The target is an F-box protein from rosids.

Target sequence: MEKIGVRRTFPVLAKWYLKAAEGGYVRAMYNASLCYSSGVGLSQSRRQARKWMRRAADRGHSKAQFEHGLALFSEGEMMKAVVYLELATRSGETAATHVKNVILQQLSATSRERALLLAENWRALPSSR

Starting binder: EKFIFFKDKETLVEAFKQALESIYSKVKKRYKSIKEALKKGVSSEQLKELVAQYRKYKKIVTALEFFLQ

Co-folded model of the target and the binder:
Amino acid sequence: MEKIGVRRTFPVLAKWYLKAAEGGYVRAMYNASLCYSSGVGLSQSRRQARKWMRRAADRGHSKAQFEHGLALFSEGEMMKAVVYLELATRSGETAATHVKNVILQQLSATSRERALLLAENWRALPSSR
Amino acid sequence: EKFIFFKDKETLVEAFKQALESIYSKVKKRYKSIKEALKKGVSSEQLKELVAQYRKYKKIVTALEFFLQ
């Protein structure tokens, strides 16, 4: 039985992303987050999408650092947001730069210095390669 | 829009895919425009809304790209 515009492989593909993400593969964490966010192949879940995006970001995935930073910015978590956006900027995500600069201008001098120090001393968590 | 009566499953599937492709083209263009605005920068007062629009369109584009392969 054929369904309009929907392929039966979506749940299988998303399930493989999730299994690989659970195995520590960073790009799969990023992709699993997108599946949860959009509801394609997995039941839409903001909580799971946020979890997997954060995990990818903590393991050095630059696009995940950008996405997680924007989510934190939208939630008002400015200190955390600017740290991830700085990491994304340093990894070449140029769209992160403006958002980062707006946050830095709103922070006190002490908070700005602390956030940049956290980004400078940041170490990626281990991932499967 | 005029109701279109389809004779078989393949004709209906193709019409549905063409409609999705039209929607995708418009949504992708808007998404790209939002990304360019983030890169160029906007006022701090406009930024919160721009980020919200980026996140909304990212979800829609992701879903459409999965459907259209």
């Amino acid at each position: 039985m054929e369904k309009i515009g929907v392929r039966r492989t979506f749940p299988v593909l998303a399930k493989w992303y999730l299994k690989a993400a659970e195995g520590g593969y960073v790009r799969a964490m990023y992709n699993a987050s997108l599946c949860y966010s959009s509801g394609v192949g997995l039941s839409q879940s903001r909580r799971q999408a946020r979890k997997w995006m954060r995990r990818a970001a903590d393991r050095g995935h630059s696009k995940a650092q950008f996405e997680h930073g924007l989510a934190l910015f939208s939630e008002g978590e400015m200190m955390k947001a600017v740290v991830y956006l700085e990491l994304a900027t340093r990894s070449g995500e140029t769209a992160a730069t403006h958002v980062k600069n707006v946050i830095l201008q709103q922070l006190s001098a002490t908070s700005r210095e602390r956030a940049l120090l956290l980004a400078e001393n940041w170490r990626a968590l281990p991932s499967s390669r | 829009e005029k109701f279109i009566f389809f004779k078989d499953k393949e004709t209906l599937v193709e019409a549905f895919k063409q409609a999705l492709e039209s929607i995708y083209s418009k949504v992708k263009k808007r998404y790209k425009s939002i990304k360019e605005a983030l890169k160029k920068g906007v006022s701090s007062e406009q930024l919160k809304e721009l980020v919200a629009q980026y996140r909304k369109y990212k979800k829609i584009v992701t879903a459409l790209e999965f459907f259209l392969q």

All structures here are computed, and whether a mutation strengthens or weakens binding is a prediction that no experiment has checked.

## Variant 1

The binder takes L to F at position 12 and V to A at position 42, and the predicted effect is strongly negative. L12 has no persistent contact with the target, while V42, in the loop between the binder's helices, hydrogen bonds through the backbone to the target's H98. Alanine could keep such a bond, so the contacts don't explain why the variant cannot be placed reliably.

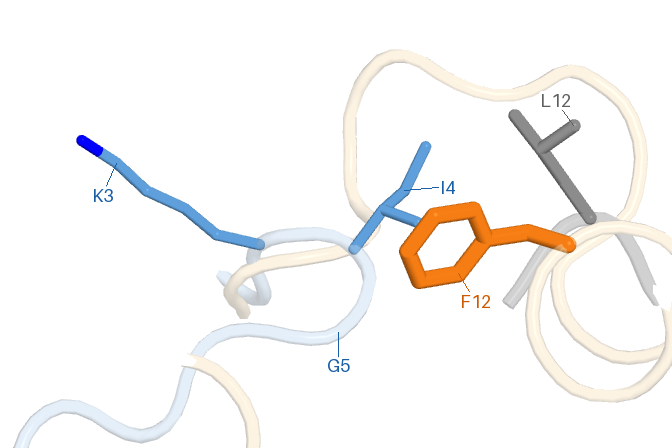
L to F at position 12 near target K3, I4 and G5, with the variant laid onto the template's pose, the old side chain gray, the new orange and the target blue. The close-ups each come from a single predicted structure, whose polar contacts are dashed; some don't hold up in repeat predictions, and the text doesn't count them.

## Variant 2

L to N at position 38 and F to S at position 66 are predicted to diminish binding sharply. The binder's L38 grazes the target around A95, and its F66 rests against target F10, C35 and V40. Both mutations replace hydrophobic bulk with a polar group, which may be why no convincing complex emerges.

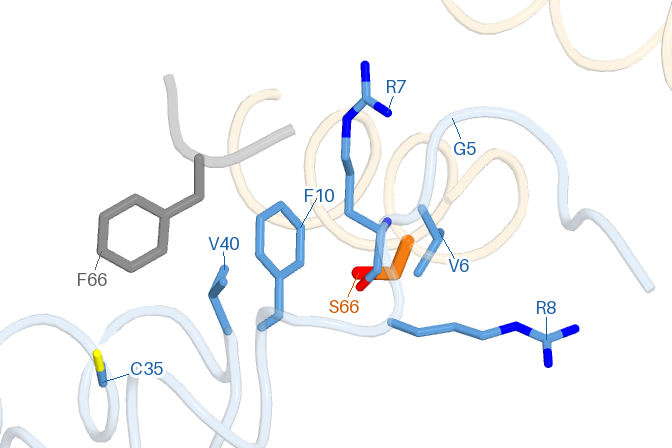
F to S at position 66, laid onto the template's pose, near target F10, C35 and V40.

## Variant 3

K to M at position 48, with R to L at position 55, is expected to hurt badly. K48 only brushes target F73 and S74, but R55 lies against A71 and hydrogen bonds to S74. A leucine side chain cannot make that bond, a plausible cost, though the pose is too uncertain to inspect.

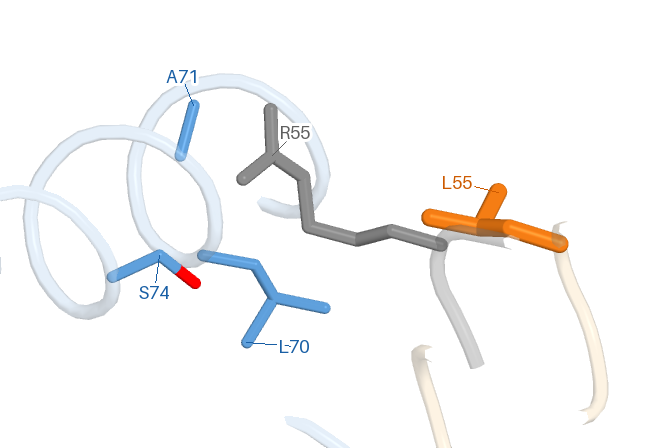
R to L at position 55, laid onto the template's pose, beside target L70, A71 and S74.

## Variant 4

For K to N at position 58 and K to T at position 59, the predicted effect is negative. In the binder's second helix, K58 hydrogen bonds to target Y30, while K59 skims S37 and S38. Asparagine may be too short to reach Y30, but without a dependable pose that is only an inference.

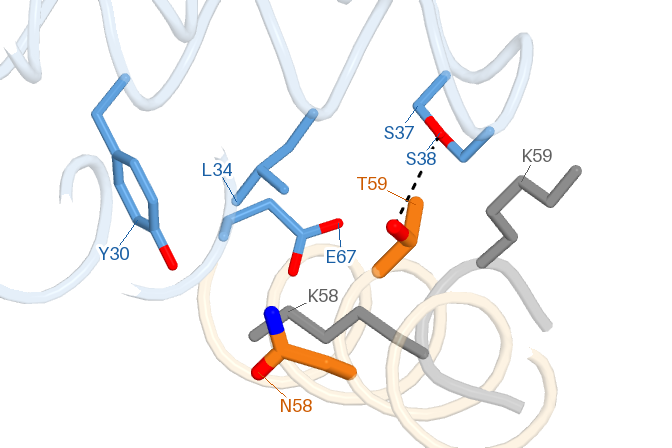
K to N at position 58 and K to T at position 59, with target Y30, S37, S38 and E67.

## Variant 5

Pairing L to Q at position 47 with K to R at position 58 is predicted to diminish binding greatly. L47 sits on a largely hydrophobic patch of target F73, H98, V99 and V102, where an amide would be costly to bury. Arginine keeps the charge at 58 but could alter the geometry toward Y30. The binder's placement becomes uncertain, and either mutation could be responsible.

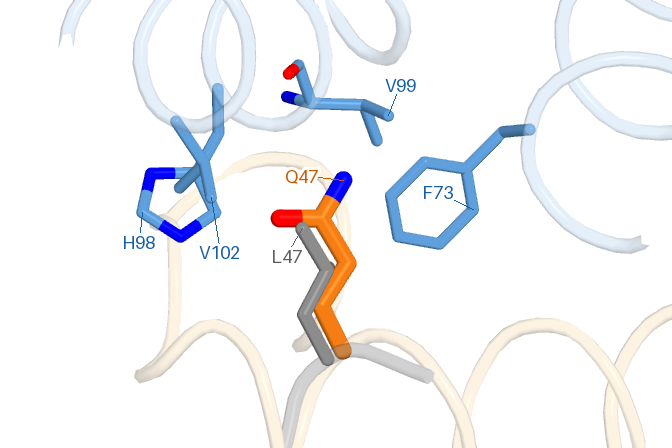
L to Q at position 47, laid onto the template's pose, among target F73, H98, V99 and V102.

## Variant 6

F to M at position 16 and R to K at position 55 have a large negative predicted effect. F16, in the first helix, has no lasting target contact. Lysine preserves the charge at 55 but lacks arginine's reach and flat guanidinium group, which may matter at target A71 and S74. No trustworthy pose is available to check this.

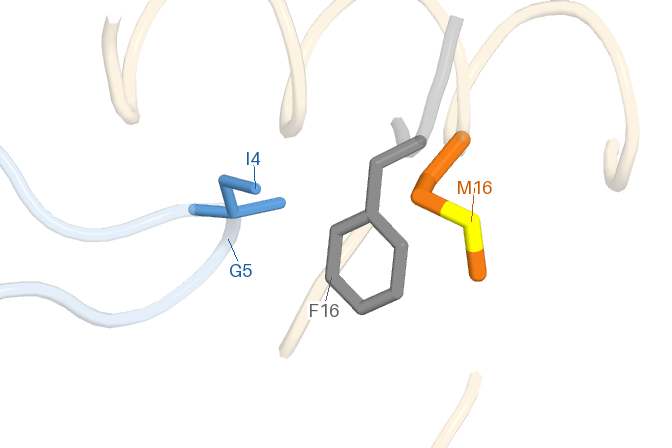
F to M at position 16, laid onto the template's pose, near target I4 and G5.

## Variant 7

G to Y at position 41 and Q to M at position 69 are expected to hurt. The loop residue G41 just meets target H98, and the terminal Q69 has no consistent partner. The variant's position is poorly defined, perhaps because the loop needs glycine's flexibility or has no room for a ring.

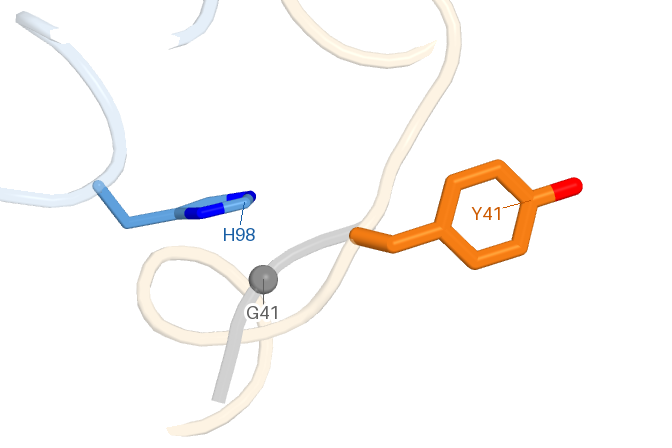
G to Y at position 41, next to target H98.

## Variant 8

With F to I at position 16 and V to L at position 27, predicted binding is much diminished. Neither first-helix residue holds on to the target, so the contacts don't account for the unreliable pose. The binder's own packing may be disturbed.

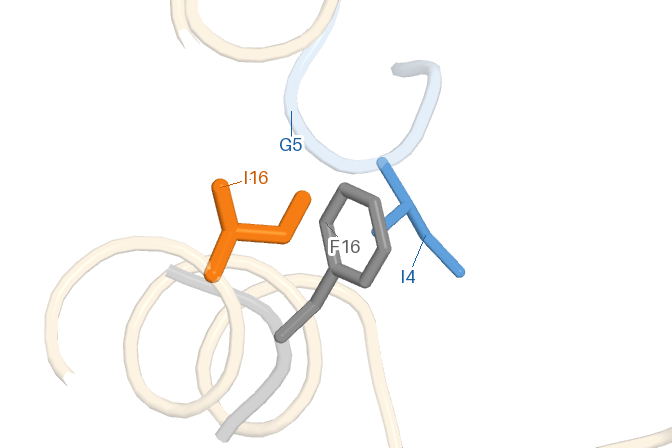
F to I at position 16, laid onto the template's pose, near target I4 and G5.

## Variant 9

This variant combines K to R at position 9, F to D at 16, K to N at 48 and K to E at 58, and the predicted effect is strongly negative. Of these, only K58 has a firm target contact, its bond to Y30. Glutamate there would bring negative charge near target E67, and aspartate at 16 removes a large hydrophobic group. Either might explain the lack of a credible complex.

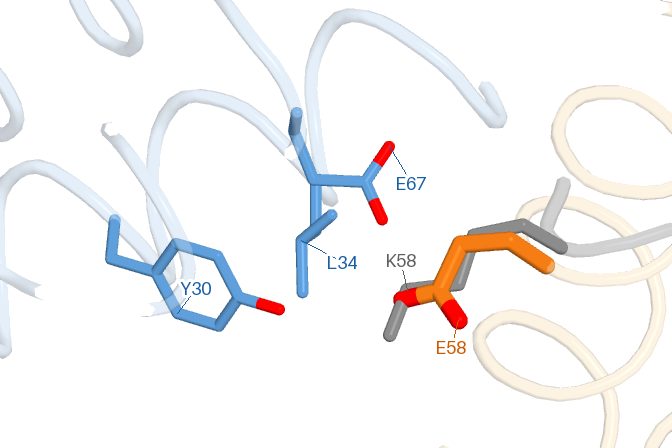
K to E at position 58, with target Y30, L34 and E67.

## Variant 10

K to D at position 9 and K to Y at position 35 are predicted to boost binding. Position 9 stays out of steady contact. At 35, where lysine had no regular partner, tyrosine settles against target A95, and the binder's K39 gains contact with T94. A ring extending the first helix's footprint is the likelier explanation, although the mutations are not separated. Both enter the template.

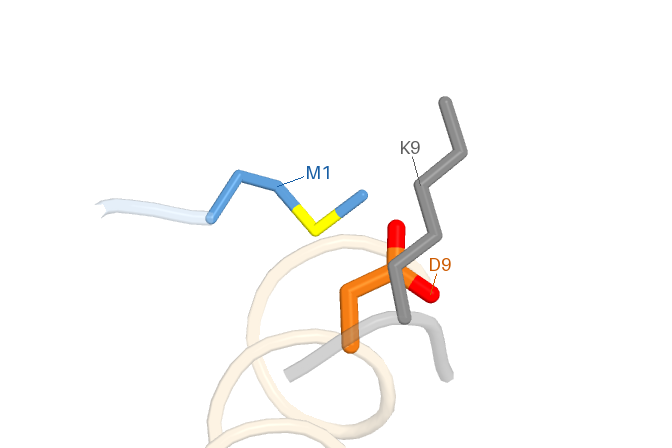
K to D at position 9, near target M1.

## Variant 11

On the new template, L to N at position 47 and R to Q at position 55 are expected to hurt severely. Asparagine puts a polar group where leucine covered target F73, V99 and V102, and glutamine may fall short of S74. Both ideas fit earlier variants, but this complex is too uncertain to confirm them.

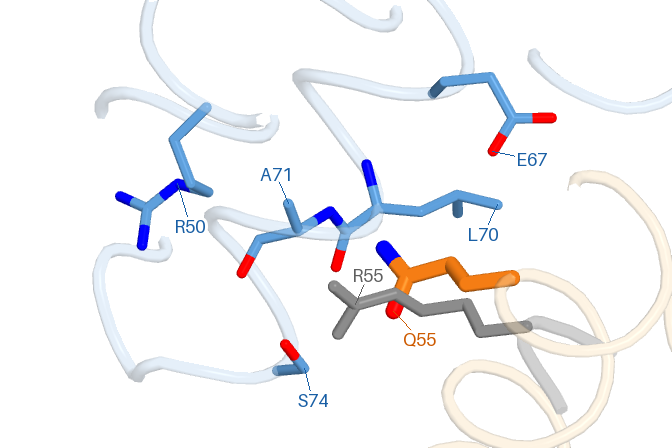
R to Q at position 55, with target L70, A71 and S74.

## Variant 12

D to I at position 9 and Y to R at position 54 are predicted to diminish binding substantially. Position 9 again has no stable partner. Y54 lies across target F66, E67 and L70 and hydrogen bonds to E67. Arginine forms a salt bridge to E67 and still touches L70, but gives up F66, while the binder's R55 leaves A71. The charge pair apparently cannot replace the ring's broad packing.

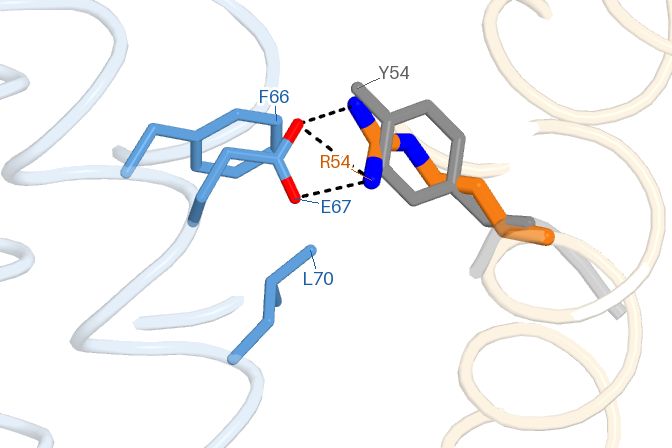
Y to R at position 54, against target F66, E67 and L70.

## Variant 13

The predicted effect of K to Q at position 39 and L to Y at position 47 is negative. Q39 stays against target A95, trades packing on T94 for a hydrogen bond, and adds a backbone bond to H98. Y47 keeps target V99 and V102 and reaches H98, but loses F73. That loss may outweigh the new bonds, suggesting that leucine's shape suits this patch better.

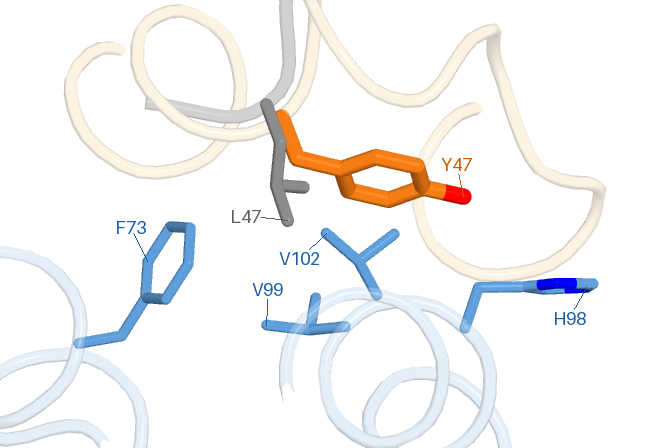
L to Y at position 47, among target F73, H98, V99 and V102.

## Variant 14

Y back to K at position 35, together with Y to W at position 54, is expected to hurt a great deal. The reversion removes the ring that met target A95, and tryptophan is bulkier than Y54 and lacks its hydroxyl for bonding to E67. The pose becomes unreliable, and both changes may contribute.

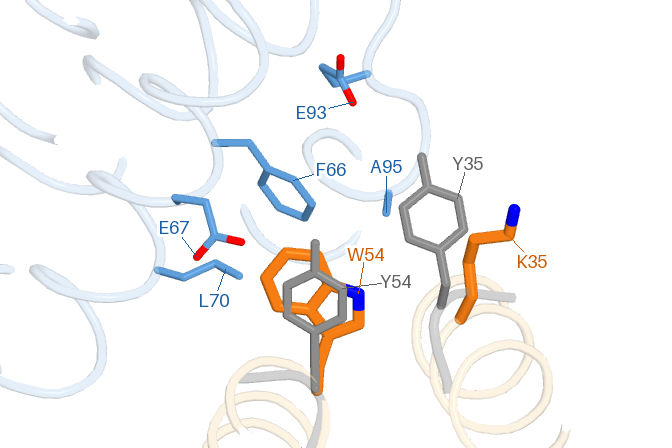
Y to W at position 54 and Y to K at position 35, with target F66, E67, L70 and A95.

## Variant 15

F to L at position 66 and F to M at position 67 have a positive predicted effect. In the template, the binder's F66 meets target F10, L13, Y17 and V40; leucine keeps V40 and exchanges the rest for C35. M67 retains its predecessor's contact with target F10 and adds V40, while the binder's K39 slips off T94. Aliphatic chains may fit this hydrophobic site more easily than adjacent rings. Unlike the earlier serine, leucine keeps position 66 nonpolar. The pair is carried forward.

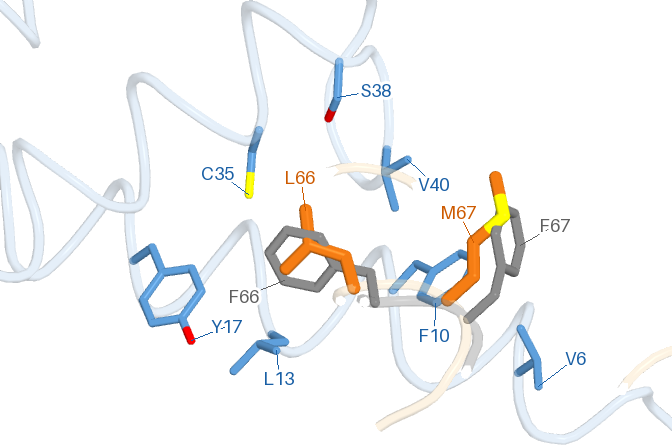
F to L at position 66 and F to M at position 67, with target F10, Y17, C35 and V40.

## Variant 16

I to M at position 34, S to I at 44, K to T at 59 and A to G at 63 are together expected to help. Where serine only brushed target V102, I44 nestles among F73, V102, I103 and Q106, plausibly extending the hydrophobic cover beside the binder's L47. K59 leaned on target S37; threonine hydrogen bonds to it and touches S38. Position 34 remains without a steady partner, and 63 still just skirts target S38 and V40.

Elsewhere, the binder's Y35 gains contact with target F66 and hydrogen bonds to E93 and the A95 backbone, while its V42 loses the bond to H98 and its R55 a contact with L70. No single mutation can take the credit, and T59 also appeared in the unfavorable variant 4. All four join the template.

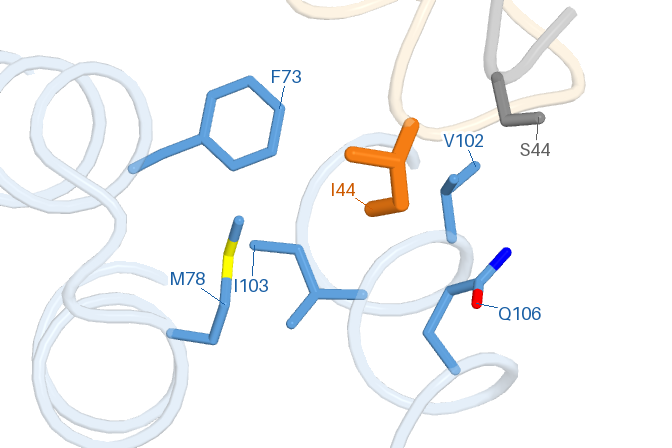
S to I at position 44, with the old binder laid onto the new pose, among target F73, V102, I103 and Q106.

## Variant 17

K to P at position 7 and R to L at position 55 are predicted to diminish binding sharply. Neither residue at 7 engages the target consistently. L55 touches target L70 but gives up A71 and the bond to S74. The binder's Y35 also loses its hydrogen bonds, and its L38 shifts from target A95 to V99. Losing arginine may unsettle the wider interface, though the proline could contribute.

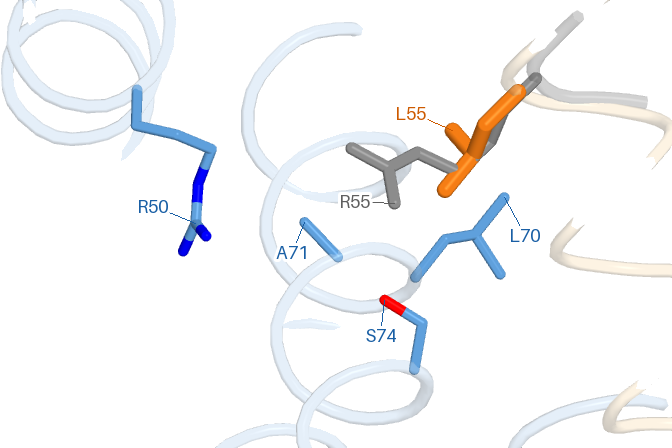
R to L at position 55, with target L70, A71 and S74.

## What the target favors

Variant 16 is the best design, with a confidently modelled interface and far better predicted binding than the start. It carries the mutations of variants 10, 15 and 16.

Final binder: EKFIFFKDDETLVEAFKQALESIYSKVKKRYKSMYEALKKGVSIEQLKELVAQYRKYKTIVTGLELMLQ

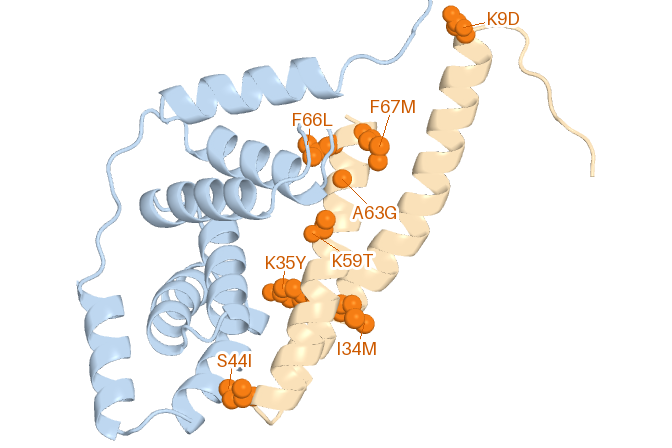
The final complex, with the target pale blue, the binder pale orange and side chains that differ from the start as orange spheres.

The predictions favor a second helix with aliphatic side chains at both ends. The binder's I44, L47 and V51 cover the target patch of L70, F73, V99, V102 and I103, while its L66 and M67 cover F10, L34, C35 and V40.

Between them, they favor particular polar partners: binder Y54 lying across target F66 and L70 and bonding to E67, R55 reaching S74, K58 meeting Y30 and E67, and T59 bonding to S37. From the first helix and loop, Y35, K39 and G41 engage the target from E93 to H98.

Since mutations always came in groups, the warnings are inferences. The predictions argue against polar residues at binder positions 47 and 66, a ring at 41 or 47, and the replacements tried for Y54, R55 and K58, even conservative ones. Every variant altering F16 also fared badly, so a residue with no steady target contact is not necessarily free to change.